# A nanobody against a SnoaL-like domain-containing protein

The target is a SnoaL-like domain-containing protein from Alphaproteobacteria, and the binder is a nanobody (VHH). Both chains are numbered sequentially, without an antibody numbering scheme.

Target sequence: MDNAERMAIARACVDTSNDHDVDRIATMLAPDVAYRSSGVGAHDGAEAILAMNQVFFADYPDVCCDPENSRSIPDDEVEFDFTITLAGASHRGVERVFVGDNGRITRVEVER

Starting design: EVQLVESGGGLVQAGGSLRLSCVASGITDGIQNMAWYRQPPGNERDWVATIIFGFEFYADSVKGRFTVSRDNAKNTLYLQMNSLEPEDTATYYCWDRRSDIWGQGTLVTVSS

This is the structural model for those sequences.
């Protein structure tokens, strides 16, 4: 997979999350996807991540993540800086999205 | 076994249009994860467009001019190329990501 293609898929994951479209997010995840976040903790498997997303979007209906400085890293990783708006407050961090060989998301890491 | 055959290339003047076809054989469950790449003369192969999980992605250089689509009844992937520029001159390849099979390519030449 070309690096530009991997970055496009990772960006679509962010855009779909900003739409709060849990059903569409589900089509993008590997079944055994891992999610690690300093904010919302560890979640393993697509079902757990979708359940977490559903609660999170219900709790923060205006949540929006603004990615910038996207970069491709070896080992299927796309990394970007972000600003997220939560309940009217802005926070900055780094997100890493891992895109597997079949184009599905296999791991997401969020640090602030 | 998956086999891919591209067609529809040719000579076209700048500003013109072409539609490329990629007929896939041996694919079960339809076209779900395929891409178009191109190799300009004397250059490396570059990503053009991808269809995956109901998403369509485009390289920045072709956004707004090219459209990827599929017809699963015909097992055919399409690339509609509009507003062609001399820089679009290349051999165009389709790629089935699940099988990792490439077609033989079809040449597009855009004259000024």
């Amino acid at each position: 997979m070309d690096n530009a293609e991997r970055m496009a898929i990772a960006r679509a994951c962010v855009d779909t999350s900003n739409d709060h479209d849990v059903d569409r997010i589900a089509t993008m995840l590997a079944p055994d996807v891992a999610y690690r976040s300093s904010g919302v903790g560890a979640h393993d498997g697509a079902e757990a991540i979708l359940a977490m997303n559903q609660v999170f979007f219900a709790d923060y209906p205006d949540v929006c993540c603004d990615p910038e400085n996207s970069r491709s890293i070896p080992d299927d990783e796309v990394e970007f800086d972000f600003t997220i708006t939560l309940a009217g407050a802005s926070h900055r961090g780094v997100e890493r999205v891992f895109v597997g060989d079949n184009g599905r998301i296999t791991r997401v890491e969020v640090e602030r | 076994e998956v086999q891919l055959v591209e067609s529809g290339g040719g000579l076209v003047q700048a500003g013109g249009s072409l539609r490329l076809s990629c007929v896939a054989s041996g694919i079960t469950d339809g076209i779900q994860n395929m891409a178009w790449y191109r190799q300009p003369p004397g250059n490396e192969r570059d990503w053009v467009a991808t269809i995956i999980f109901g998403f369509e992605f485009y390289a920045d250089s072709v956004k707004g001019r090219f459209t990827v689509s599929r017809d699963n009844a015909k097992n055919t992937l399409y690339l509609q190329m509009n507003s062609l520029e001399p820089e679009d001159t290349a051999t165009y390849y389709c790629w089935d990501r699940r099988s990792d099979i490439w077609g033989q390519g079809t040449l597009v030449t855009v004259s000024s």

All structures and binding effects here are computed, not measured, and may be mistaken.

The nanobody sits against the target's N-terminal region, a neighbouring helix and a nearby loop and strand. In its framework, Y37 hydrogen-bonds to target D2 and E5, W47 lies across D2, A4, E5 and A8.

In CDR2, T50 hydrogen-bonds to target E5, I52 and F53 rest on G103, and F53 also reaches R104. The G54 backbone hydrogen-bonds to R24, F55 lies against R24 and M28, and F57 covers A8, I9 and A12. From CDR1, N33 hydrogen-bonds to the backbone of target N102. From CDR3, R97 forms a salt bridge with E5 and touches M1 and N102.

## F57I

Replacing F57 in CDR2 with isoleucine is predicted to strengthen binding. The smaller side chain keeps the contacts with target A8 and I9 but gives up A12. Elsewhere, binder W47 gains a backbone hydrogen bond to target D2, although binder D46 also comes near that like charge. A compact hydrophobic group may let the nanobody settle more comfortably against the helix. This mutant becomes the best design so far.

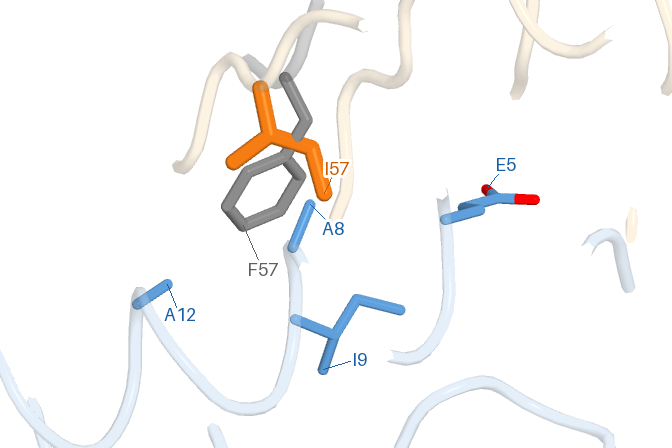
F57I beside target E5, A8, I9 and A12, with the old side chain in gray, the new one in orange and target residues in blue. Here and below, any dashes link polar atoms that lie close in one sampled model; the text follows the consensus of the predictions, so the two can differ.

## I57M

Methionine at the same position leaves predicted affinity about the same. Like isoleucine, it lies against target A8 and I9. Binder Y37 adds packing with E5, and F53 with T27 and M28, while G54 loses its backbone hydrogen bond to R24. The patch seems to accept either nonpolar chain, and I57 stays.

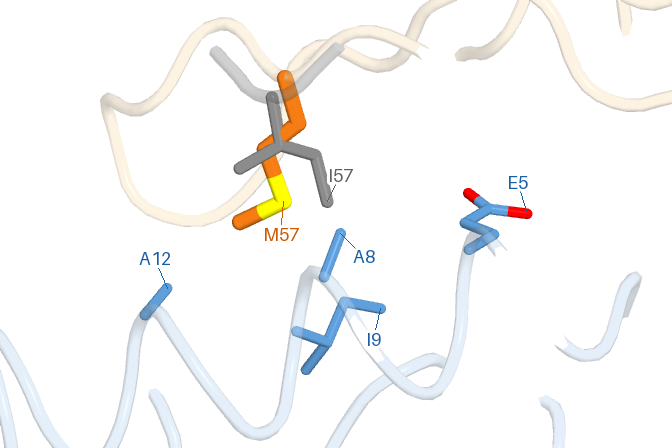
I57M with target E5, A8, I9 and A12.

## R97I

The CDR3 mutant R97I is expected to be a much weaker binder. Arginine pairs with target E5 and lies along M1 and N102, whereas the mutant cannot be placed on the target with confidence. Isoleucine has neither the charge nor the reach of arginine, so losing the salt bridge is a likely cause. R97 is kept.

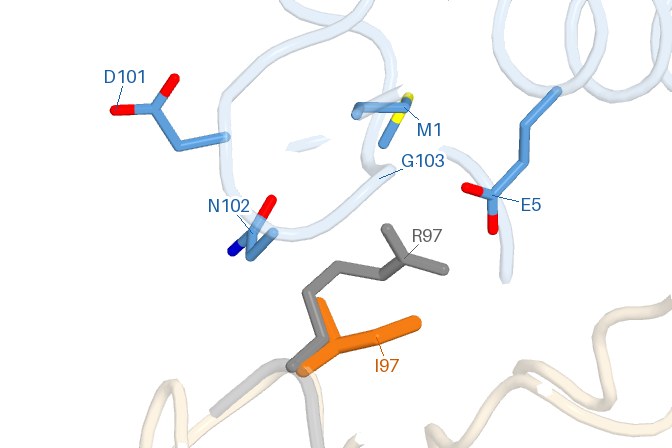
R97I laid onto the earlier design's pose, with target M1, E5, D101, N102 and G103.

## F53P

With proline in place of F53 in CDR2, predicted affinity decreases. Phenylalanine rests against target R104, but proline only grazes R104 and T27, and neighbouring binder I52 loses its contact with G103. Proline offers less surface and restricts the backbone, either of which could disturb this loop's fit. The substitution is dropped.

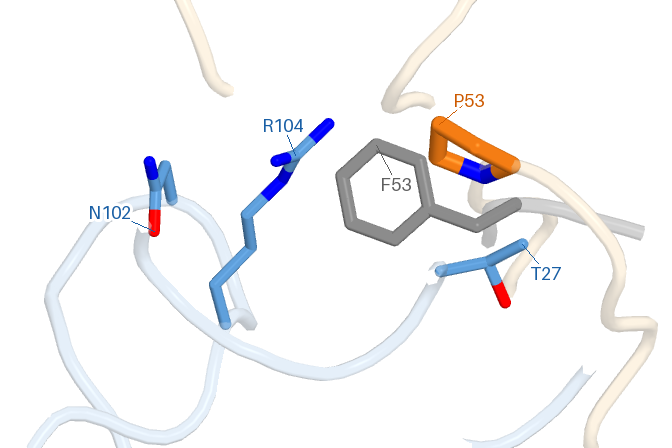
F53P near target T27, N102 and R104.

## F53L

Leucine at position 53 comes out far behind in the prediction. It still touches target R104, so the contacts do not explain the loss, or why it exceeds that of proline. Both results would fit a preference for an aromatic ring, whose flat face can lie along an arginine. F53 remains.

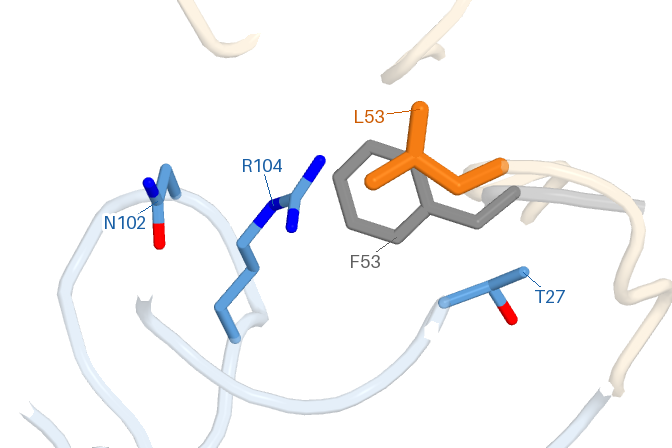
F53L near target T27, N102 and R104.

## I57K

Substituting lysine for I57 is predicted to weaken binding greatly. Isoleucine covers target A8 and I9, while the lysine mutant has no reliable modelled position on the target. Since methionine is tolerated, a long flexible chain is probably not the problem. More likely, the charge would have to shed water against a nonpolar patch. Lysine is not adopted.

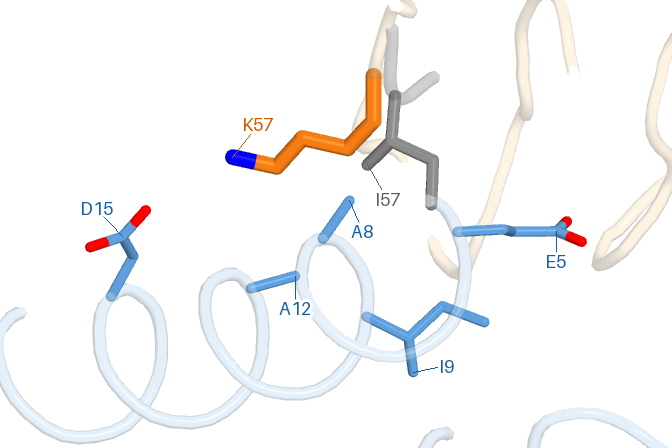
I57K with target E5, A8, I9, A12 and D15.

## I52S

The CDR2 mutant I52S is expected to be a weaker binder. Isoleucine sits against target G103, whereas serine makes no lasting contact. Binder F53 picks up T27, but F55 lets go of R24. Glycine has no side chain to meet the binder halfway, so a short residue opposite it probably leaves a gap. Serine is set aside.

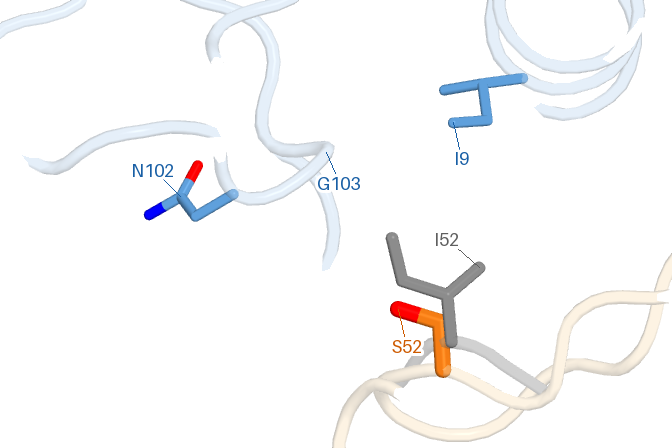
I52S near target I9, N102 and G103.

## I57T

Threonine at position 57 sharply decreases predicted affinity. No dependable binding arrangement emerges to replace the one in which isoleucine covers target A8 and I9. Threonine is branched like isoleucine, but smaller and polar. Together with the lysine result, this suggests that the patch needs a nonpolar partner. I57 is retained.

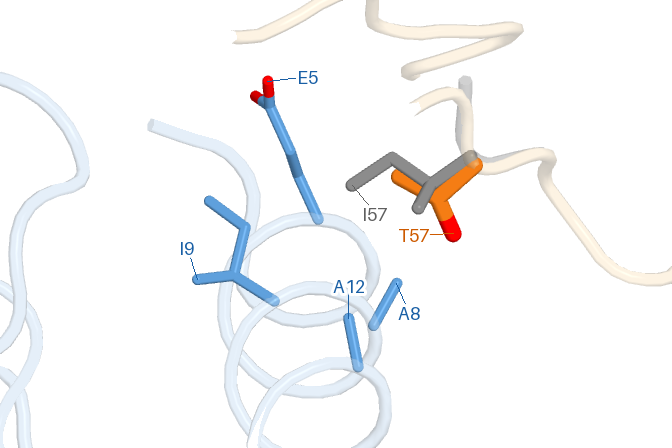
I57T laid onto the earlier design's pose, with target E5, A8, I9 and A12.

## I52Y

Tyrosine in place of I52 comes out ahead in the prediction. Where isoleucine reaches only target G103, tyrosine also meets I9, A12 and M28, and hydrogen-bonds to the G103 backbone. Binder F53 gains contact with T27 as well.

The ring appears to fill a hydrophobic space between the helices and the strand, with its hydroxyl able to serve an exposed backbone group. That reading also fits the predicted loss with the much smaller serine. Y52 joins I57 in the best design so far.

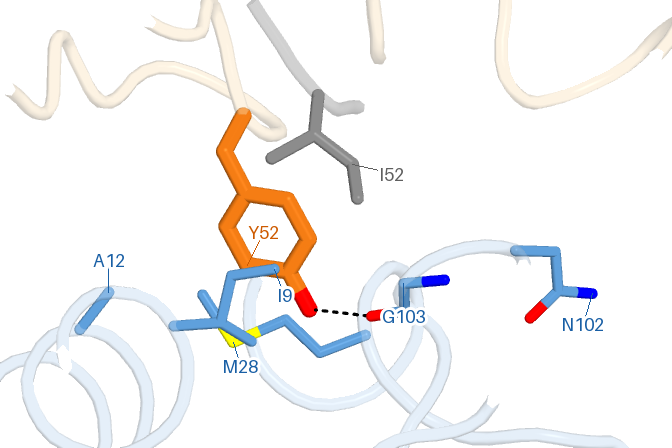
I52Y among target I9, A12, M28, N102 and G103.

## R98D

Reversing a CDR3 charge with R98D increases predicted affinity. The arginine has no persistent contact with the target, while aspartate forms a salt bridge with target R104. The gain plausibly comes from this new pair, perhaps helped by removing a positive charge from the vicinity of R104. D98 is carried forward with Y52 and I57.

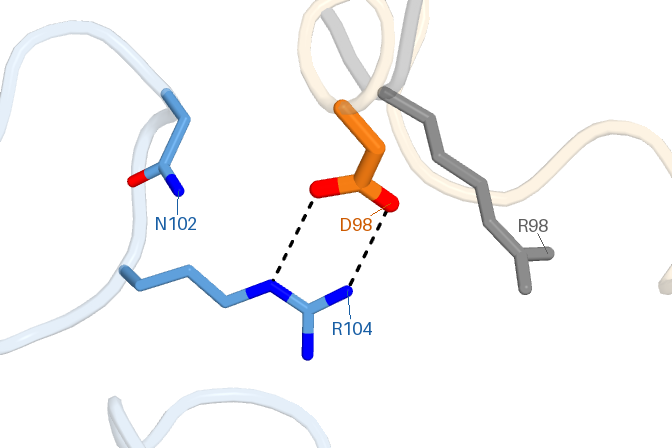
R98D with target N102 and R104.

## N33L

The CDR1 substitution N33L is predicted to weaken binding substantially. Asparagine hydrogen-bonds to the backbone of target N102, but leucine merely brushes N102 and R104. The side chains are similar in size, which points to the missing amide as the likely cause. N33 stays.

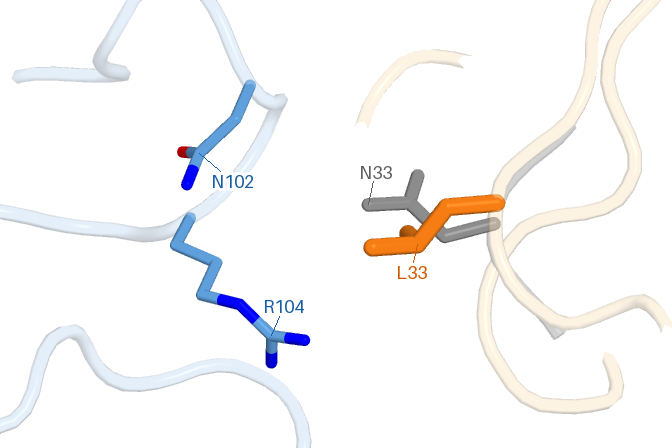
N33L beside target N102 and R104.

## Q32R

Next door in CDR1, Q32R comes out about level in the prediction. Glutamine has no stable contact with the target, and arginine brings a like charge near target R104. Any repulsion seems small, perhaps because a flexible side chain at the edge of the interface can stay in water. Q32 is kept.

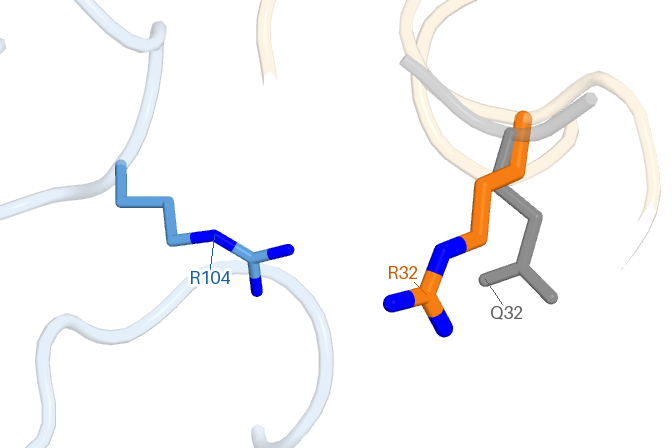
Q32R near target R104.

## G54A

Adding a methyl group to CDR2 through G54A decreases predicted affinity. By this stage G54 makes no regular target contact. Alanine touches target R24, and binder R97 gains contact with D101, so the contacts alone do not account for the decline. The loop may need a backbone shape that glycine adopts more easily. G54 remains.

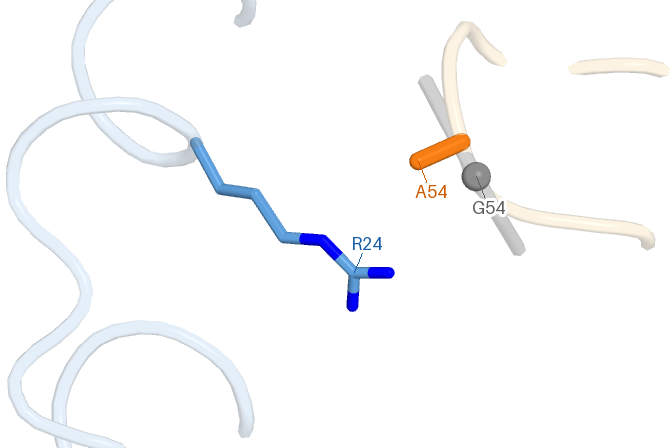
G54A beside target R24.

## F53L alongside Y52 and D98

Made in the design that now carries Y52 and D98, F53L is again expected to be a much weaker binder. Here phenylalanine lies against target T27, M28 and R104, and its backbone hydrogen-bonds to R24. Leucine retains only the R104 contact, and binder F55 loses touch with D15. The ring probably helps seat this whole stretch of CDR2, and it is retained.

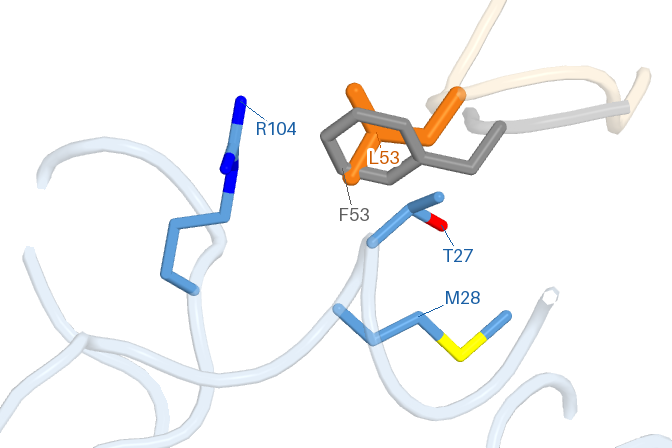
F53L with target T27, M28 and R104.

## T50N

Changing T50 in CDR2 to asparagine is predicted to weaken binding markedly. Both residues hydrogen-bond to target E5, and asparagine also presses against it. However, binder W47 loses its backbone hydrogen bond to D2, and W95 loses contact with M1. The longer side chain may keep its own bond at the cost of displacing the target's N-terminus. T50 is kept.

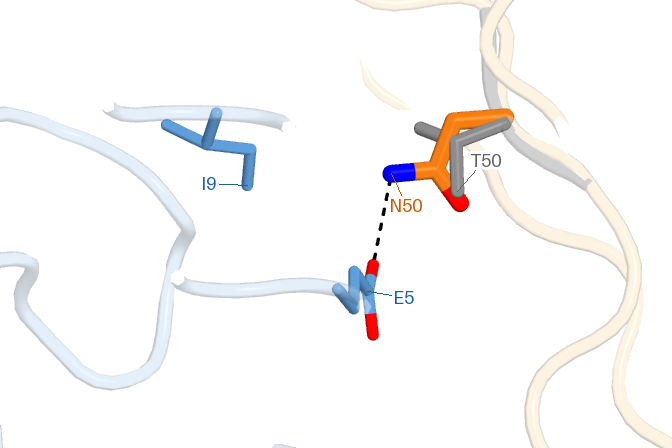
T50N with target E5 and I9.

## M34I

The CDR1 substitution M34I leaves predicted affinity essentially unchanged. Neither side chain engages the target consistently. This position usually points into a nanobody's core, where one hydrophobic residue can often stand in for another. M34 stays.

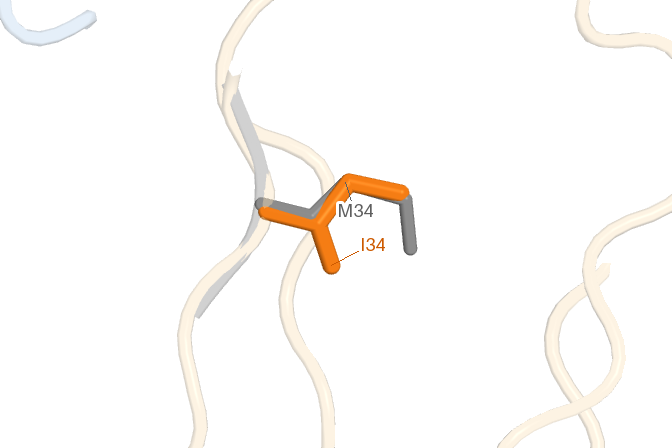
M34I, with no target residue close enough to be drawn.

## N33I

Isoleucine at position 33 falls far behind in the prediction. It rests against target R104, but the hydrogen bond to the N102 backbone disappears, as does the contact between binder F55 and target D15. As with leucine, nonpolar contact seems a poor exchange for asparagine's hydrogen bond. N33 is retained.

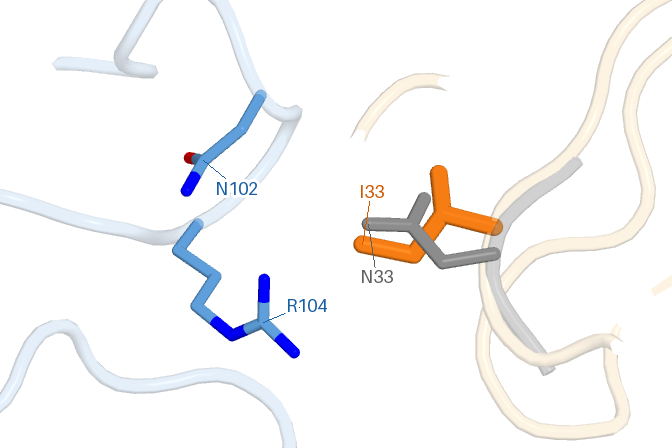
N33I beside target N102 and R104.

## The resulting design

The best design overall carries I52Y, F57I and R98D. It comes out far ahead of the starting design in the prediction, and its interface is modelled with confidence.

Final sequence: EVQLVESGGGLVQAGGSLRLSCVASGITDGIQNMAWYRQPPGNERDWVATIYFGFEIYADSVKGRFTVSRDNAKNTLYLQMNSLEPEDTATYYCWDRDSDIWGQGTLVTVSS

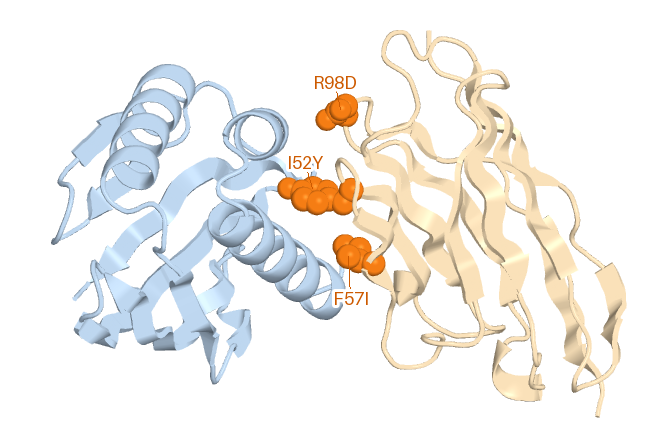
The whole final complex, with the target in pale blue, the binder in pale orange and the side chains that differ from the start as orange spheres.

## What this target wants from a binder

The predictions favor hydrophobic cover for the target's helices, with size matched to position. At binder position 52, tyrosine reaches target I9, A12 and M28 and bonds to the G103 backbone. At 57, opposite A8, isoleucine or methionine is preferred to phenylalanine. Position 53 favors its aromatic ring against T27, M28 and R104.

Around this patch, they favor specific polar partners: binder R97 and the compact T50 for target E5, N33 for the N102 backbone, and D98 for R104. Binder Y37, W47 and W95 hold the target's N-terminal region and F55 covers A12, D15 and M28, though none of these binder residues is tested by substitution. Binder positions 32 and 34 tolerate the changes tried.

The predictions argue against lysine or threonine at 57, serine at 52, leucine or proline at 53, and nonpolar replacements for N33 or R97. They also discourage enlarging T50 to asparagine or G54 to alanine, even though each adds a local contact.